Client: How can a binder grip a site made largely of small nonpolar side chains, prolines and exposed backbone? My target is the Fe-S cluster assembly protein HesB from Actinomycetes, and my binder is a nanobody.

Target: MLVLTQAAAEVVKSVTSAPQLPQAAGLRISSSVAGPEDASSLQVEAVPGPDAEDQVLEAAGARVFVAPQAARYLDDKILDAQVDETGNARFSLGVQEPGEV

Starting nanobody: EVQLVESGGRLVRTGGSLRLSCAASGSVSSLYAMGWFRQAPGKEREVVALIFLKLGIRWHADFVKGRFTISRDNAKNTVYLQMNSLKPEDTAVYYCAASEPFVEDYYWGQGTQVTVSS

Computed backbone of the complex, before any changes:
Amino acid sequence: MLVLTQAAAEVVKSVTSAPQLPQAAGLRISSSVAGPEDASSLQVEAVPGPDAEDQVLEAAGARVFVAPQAARYLDDKILDAQVDETGNARFSLGVQEPGEV
Amino acid sequence: EVQLVESGGRLVRTGGSLRLSCAASGSVSSLYAMGWFRQAPGKEREVVALIFLKLGIRWHADFVKGRFTISRDNAKNTVYLQMNSLKPEDTAVYYCAASEPFVEDYYWGQGTQVTVSS
């Protein structure tokens, strides 16, 4: 399952708490292709709520929805965010590292 | 002090397309979001689409999904609403809106009328 860093959760919350948006608003990650092999086909948008088949993640008040076509690819990923000196934010993906046994 | 000027509202036929523009001026560097609300006669004003200027992330209401698209021109502090496949129920005054961080309400434009005829 996709995991968010604290920085990513804060960026998500900054979008979904805009005035007069629906209470269930969140960020939706989807894919333009079935079975993506890398991040280049992924899309992020803010939405009023999840689609019926979306995976729903909620952490620290941040809501993220993962479309079915993106769910397998994102299962081992970490969503992070960086904010640059002009206030622009970018999301990035890392890989969750399993502990060594 | 932010001023918002809408343009582009007019009469169109069902199934037609229209593009609205909103130019922002004044203290625009402090803006966090810009977008569009609409108000039909006898109804409450409702959010149509927003763009989060610092993030580049867009939000669209369910009732316009796949038909309307918000976009921006950074060089001109301008946002657009591309409206396709218009229906009579899209008839409304469309208001440009902009917000600052930590502010509970929006700056509003004066509105532009969109009328969709059968």

Consultant: Such a surface offers few charges, so the options are mostly close packing and backbone hydrogen bonds. Every structure and binding effect here is computed, presumably a reasonable guess but never a measurement. Numbering runs sequentially along each chain, with no antibody scheme.

Client: Does changing the binder's aspartate 105 to threonine leave binding intact?

Consultant: Yes, predicted binding is essentially untouched. Asp105 in CDR3 only grazes target Pro19 and Gln20, and threonine makes no lasting contact, so little seems at stake. The starting design remains the incumbent.

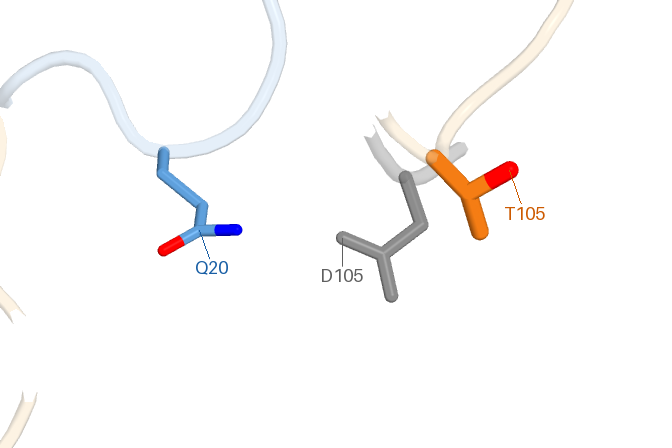
Aspartate 105 (gray) to threonine (orange), with target Gln20 in blue. In every panel, a dashed line is a polar contact in that particular model; the text follows the consensus of the predictions, so the two can differ.

Client: Is the tyrosine 32 to leucine variant expected to bind less well than the incumbent?

Consultant: Yes, predicted binding is weaker. Tyr32 in CDR1 rests against target Ser14 and hydrogen-bonds to its side chain and backbone. Leucine cannot make those bonds, but the variant has no reliable modelled pose, so the cause is uncertain.

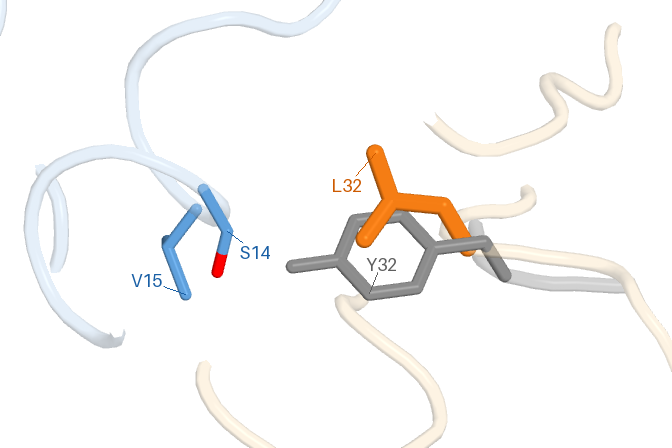
Tyrosine 32 to leucine, beside target Ser14 and Val15.

Client: Tell me if tyrosine 32 to phenylalanine, with serine 99 to leucine, compromises binding.

Consultant: It doesn't; predicted binding is far stronger, and this becomes the incumbent. Phe32 gives up the hydrogen bonds but stays against target Ser14. In CDR3, Leu99 reaches target Pro19, where serine had no stable contact. That new nonpolar contact plausibly helps, though the two changes share the credit.

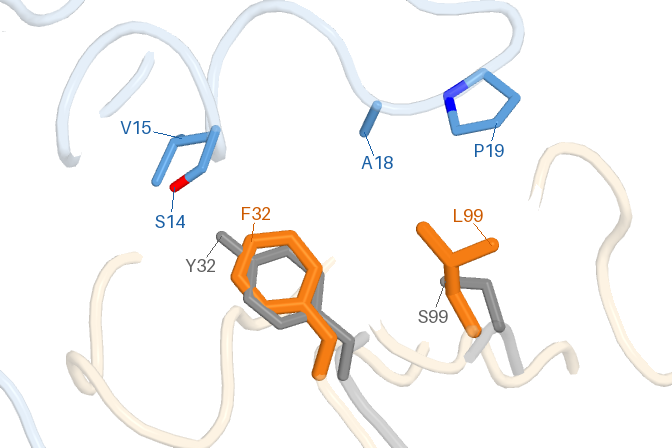
Tyrosine 32 to phenylalanine and serine 99 to leucine, with target Ser14, Val15, Ala18 and Pro19.

Client: Is binding worse or better with tyrosine 106 to leucine?

Consultant: Far worse, in the prediction. Tyr106 in CDR3 lies against target Pro19 and hydrogen-bonds to its backbone. Leucine lacks both ring and hydroxyl, a possible cause, though this variant cannot be placed with confidence.

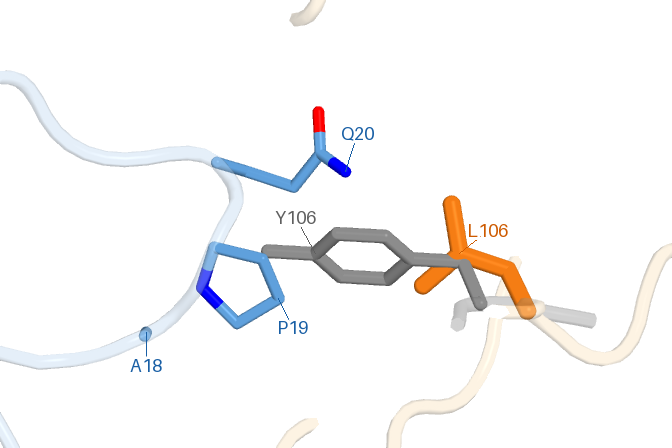
Tyrosine 106 to leucine, near target Ala18, Pro19 and Gln20.

Client: Can you tell me whether phenylalanine 52 to histidine, with leucine 99 to tyrosine, improves or worsens binding?

Consultant: It greatly worsens predicted binding. Phe52 in CDR2 covers target Val15 and Ala18, while Leu99 meets Pro19. Histidine is more polar and tyrosine bulkier, but no dependable pose emerges, and neither change can be blamed alone.

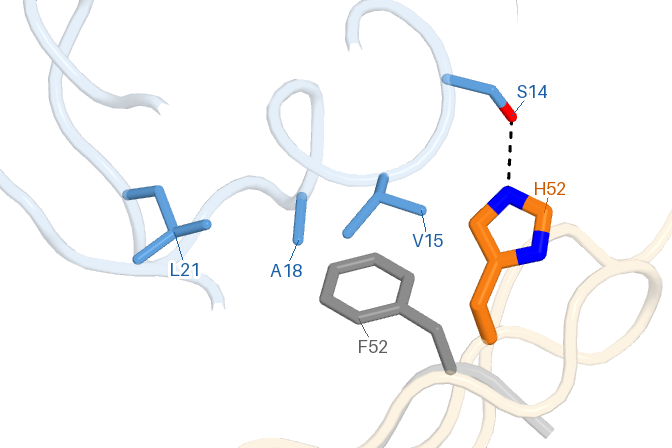
Phenylalanine 52 to histidine, among target Ser14, Val15, Ala18 and Leu21.

Client: Tell me whether leucine 55 to valine affects binding.

Consultant: It seems to: modelled binding improves, and the change is kept. This CDR2 residue trades target Val11 for Phe91 while holding on to Ala89. The shorter, beta-branched side chain may sit more comfortably beside that strand.

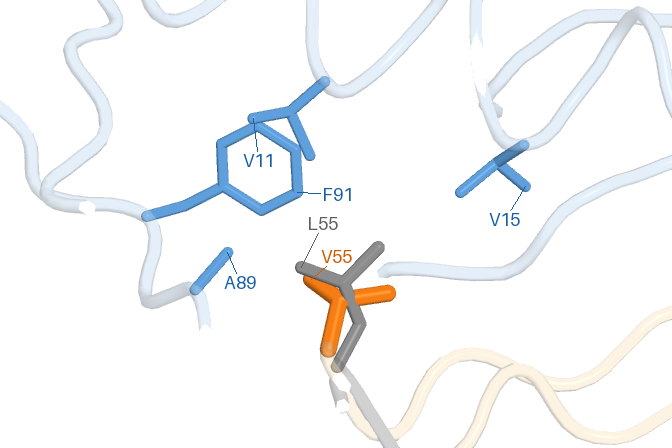
Leucine 55 to valine, with target Val11, Val15, Ala89 and Phe91.

Client: Does leucine 99 to threonine leave binding intact?

Consultant: No, it is predicted to impair binding. Leucine sits against target Pro19, which threonine hardly reaches. The proline ring appears to favor the longer, nonpolar partner, so Leu99 stays.

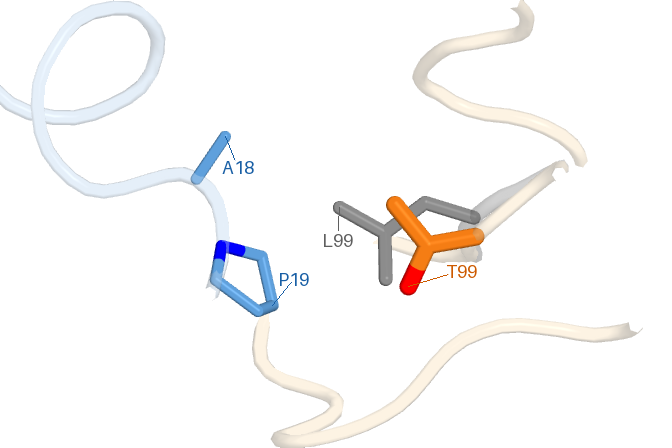
Leucine 99 to threonine, beside target Ala18 and Pro19.

Client: Is the tryptophan 59 to phenylalanine variant expected to bind less well than the incumbent?

Consultant: No; it is predicted to bind better, and it becomes the incumbent. Either ring at this CDR2 position touches target Leu21, Pro22, Ala46, Val47 and Pro48, while binder Leu50 loses its contact with Leu21. The smaller ring may fit more easily, but the contacts don't explain the gain.

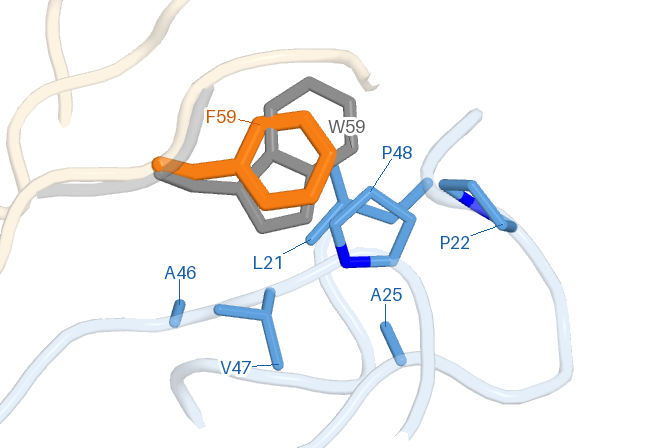
Tryptophan 59 to phenylalanine, among target Leu21, Pro22, Ala46, Val47 and Pro48.

Client: Tell me if arginine 58 to lysine compromises binding.

Consultant: No, computed binding is intact and about equal. This CDR2 residue hydrogen-bonds to target Ala46 backbone to backbone, which lysine does too. The incumbent keeps arginine.

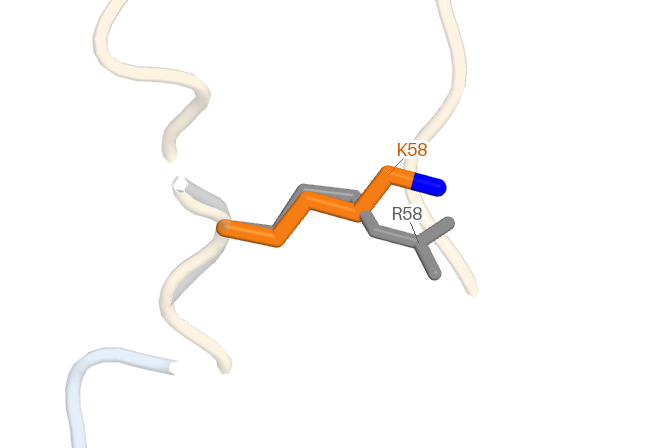
Arginine 58 to lysine, with no target residue near enough to draw.

Client: Is binding worse or better with tyrosine 106 to histidine?

Consultant: Much worse, as modelled. Histidine hydrogen-bonds to target Gln20 but abandons both interactions with Pro19. Binder Phe32 and Val47 also lose their contacts, and new ones from Phe52 to target Leu21 and Leu99 to target Gln20 apparently fail to compensate. An aromatic ring alone seems insufficient.

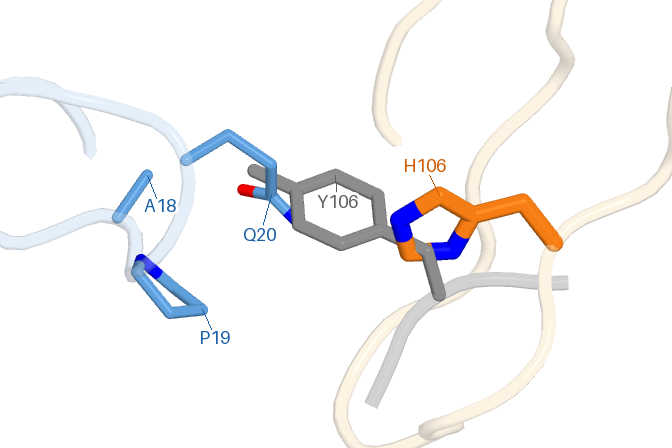
Tyrosine 106 to histidine, near target Ala18, Pro19 and Gln20.

Client: Can you tell me whether lysine 54 to glycine, with tyrosine 106 to valine, improves or worsens binding?

Consultant: It sharply worsens predicted binding. In CDR2, glycine keeps the backbone bond to target Ala89 but loses lysine's hydrogen bond to the Thr86 backbone and its packing against Gly87 and Asn88. Val106 merely brushes target Gln20, and both it and Leu99 are off Pro19. The glycine's own cost cannot be separated out.

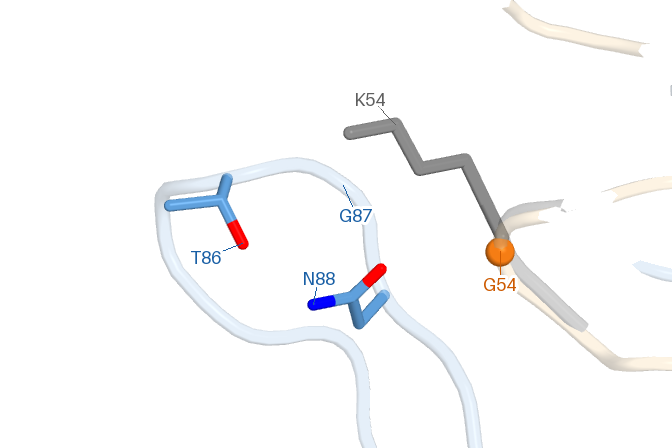
Lysine 54 to glycine, beside target Thr86, Gly87 and Asn88.

Client: Tell me whether phenylalanine 52 to valine affects binding.

Consultant: It seems to: expected binding weakens. Valine retains target Val15 but not Ala18, suggesting it is too small to span the patch. Nearby, binder Ile57 replaces Phe32 against Val15, and binder Leu50 regains target Leu21, apparently without making up the loss.

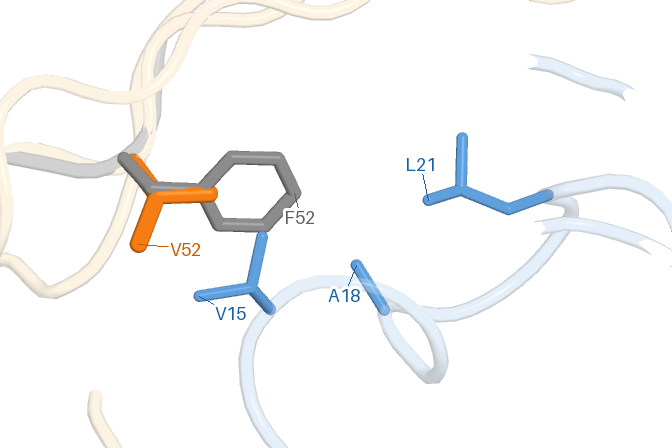
Phenylalanine 52 to valine, with target Val15, Ala18 and Leu21.

Client: Does phenylalanine 32 to threonine leave binding intact?

Consultant: Yes, essentially untouched in the prediction. Phe32 leans on target Ser14 and Val15, whereas threonine has no persistent contact. The ring therefore looks dispensable in this incumbent, which cautions against blaming leucine's earlier setback simply on lost contacts. Phe32 stays.

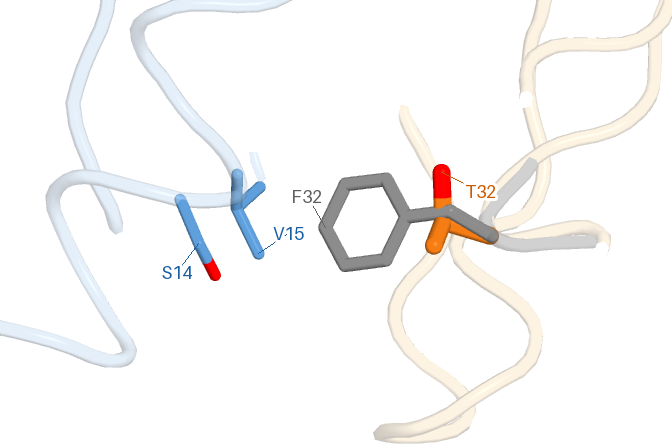
Phenylalanine 32 to threonine, beside target Ser14 and Val15.

Client: Is the variant with phenylalanine 52 to tryptophan plus tyrosine 106 to serine expected to bind less well than the incumbent?

Consultant: Yes, predicted binding is far weaker. Trp52 keeps target Val15 and exchanges Ala18 for Leu21. Ser106 only skims target Gln20, and Pro19 loses both its binder partners. That resembles other changes at 106, so tryptophan's own effect remains unknown.

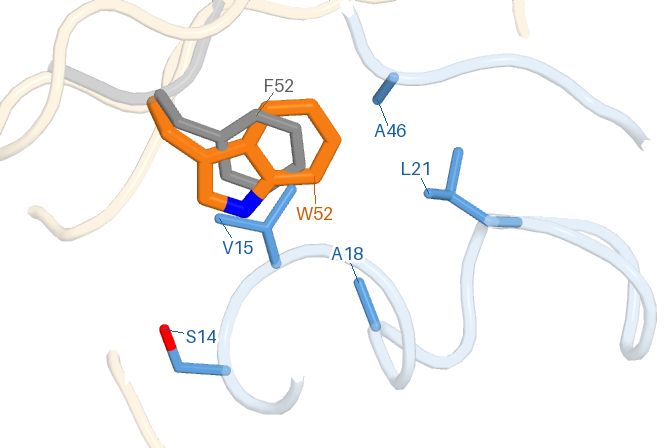
Phenylalanine 52 to tryptophan, among target Ser14, Val15, Ala18, Leu21 and Ala46.

Client: Tell me if tyrosine 106 to glutamine compromises binding.

Consultant: Yes, predicted binding is compromised, though less severely than with leucine or histidine. Glutamine can donate hydrogen bonds, yet it misses the target's Pro19 backbone and scarcely meets Gln20. Binder Leu99 again shifts from Pro19 to Gln20, suggesting that tyrosine helps position its neighbor on this loop.

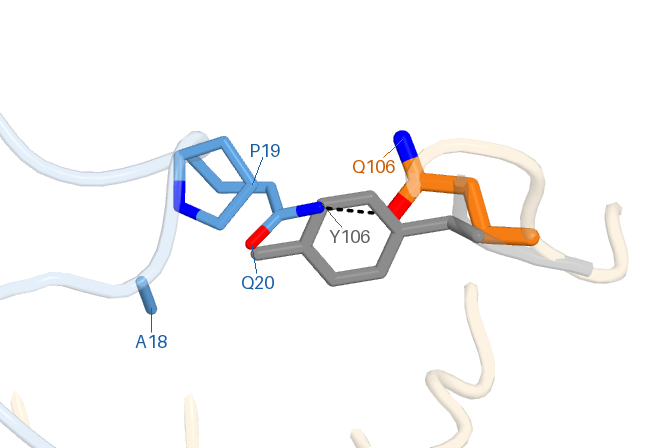
Tyrosine 106 to glutamine, near target Ala18, Pro19 and Gln20.

Client: Is binding worse or better with isoleucine 57 to leucine?

Consultant: Neither; computed binding is about unchanged. Ile57 in CDR2 touches target Leu27, Val44, Glu45, Ala46 and Phe91. Leucine keeps Leu27 and Val44 and adds Val15, while binder Val55 moves from target Ala89 to Val11. This mostly nonpolar patch seems to accept either shape, and isoleucine stays.

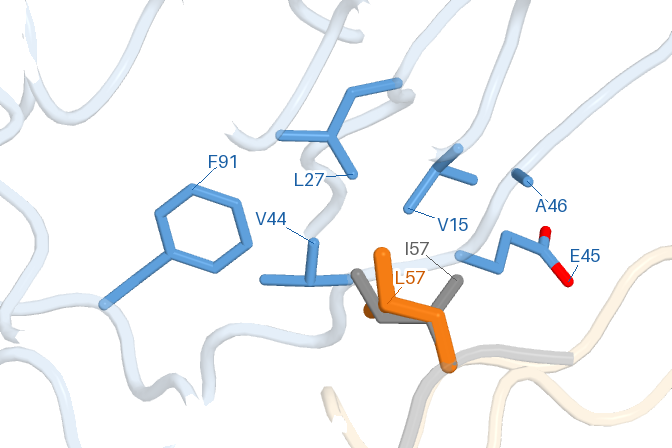
Isoleucine 57 to leucine, among target Val15, Leu27, Val44, Glu45, Ala46 and Phe91.

Client: Can you tell me whether arginine 58 to leucine improves or worsens binding?

Consultant: Neither; the prediction looks neutral, so the incumbent stands. The backbone bond to target Ala46 survives removal of the charge. As with lysine, the main chain appears to do the work.

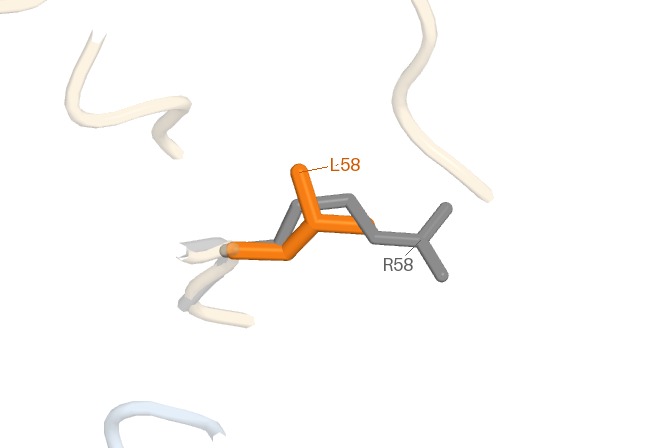
Arginine 58 to leucine, with no target residue close enough to show.

Client: Which design comes out best overall?

Consultant: The one combining tyrosine 32 to phenylalanine, leucine 55 to valine, tryptophan 59 to phenylalanine and serine 99 to leucine. It is predicted to bind far better than the start, with a confidently modelled interface.

Final nanobody: EVQLVESGGRLVRTGGSLRLSCAASGSVSSLFAMGWFRQAPGKEREVVALIFLKVGIRFHADFVKGRFTISRDNAKNTVYLQMNSLKPEDTAVYYCAALEPFVEDYYWGQGTQVTVSS

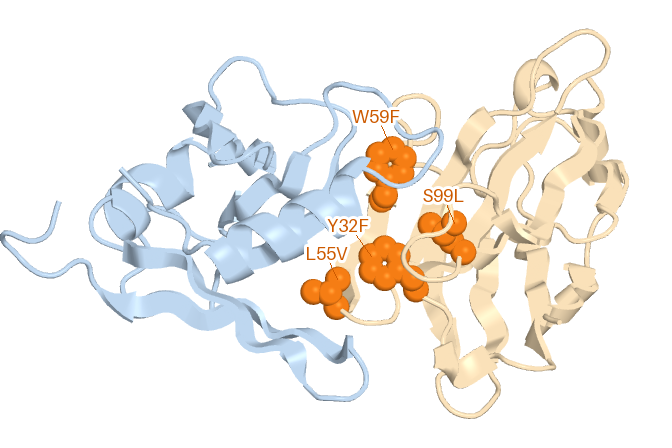
The final complex, with the target pale blue, the binder pale orange and side chains that differ from the start as orange spheres.

Client: What does this target want from a binder?

Consultant: The predictions favor holding the target's Pro19 with two binder residues: nonpolar Leu99, and Tyr106, which both packs against it and hydrogen-bonds to its backbone. They also favor a hydrophobic CDR2 of the proper sizes, with phenylalanine at 52 spanning target Val15 and Ala18, valine at 55, isoleucine or leucine at 57, and phenylalanine at 59 between target Leu21 and Pro48. Backbone bonds from binder 54 and 58 to target Ala89 and Ala46 accompany that packing.

Binder positions 32, 58 and 105 look more forgiving, although leucine at 32 lowers predicted binding in the starting design. The predictions argue against replacing Tyr106, shrinking Phe52 to valine, putting a small polar residue at 99, or assuming that larger side chains do better at 55 and 59.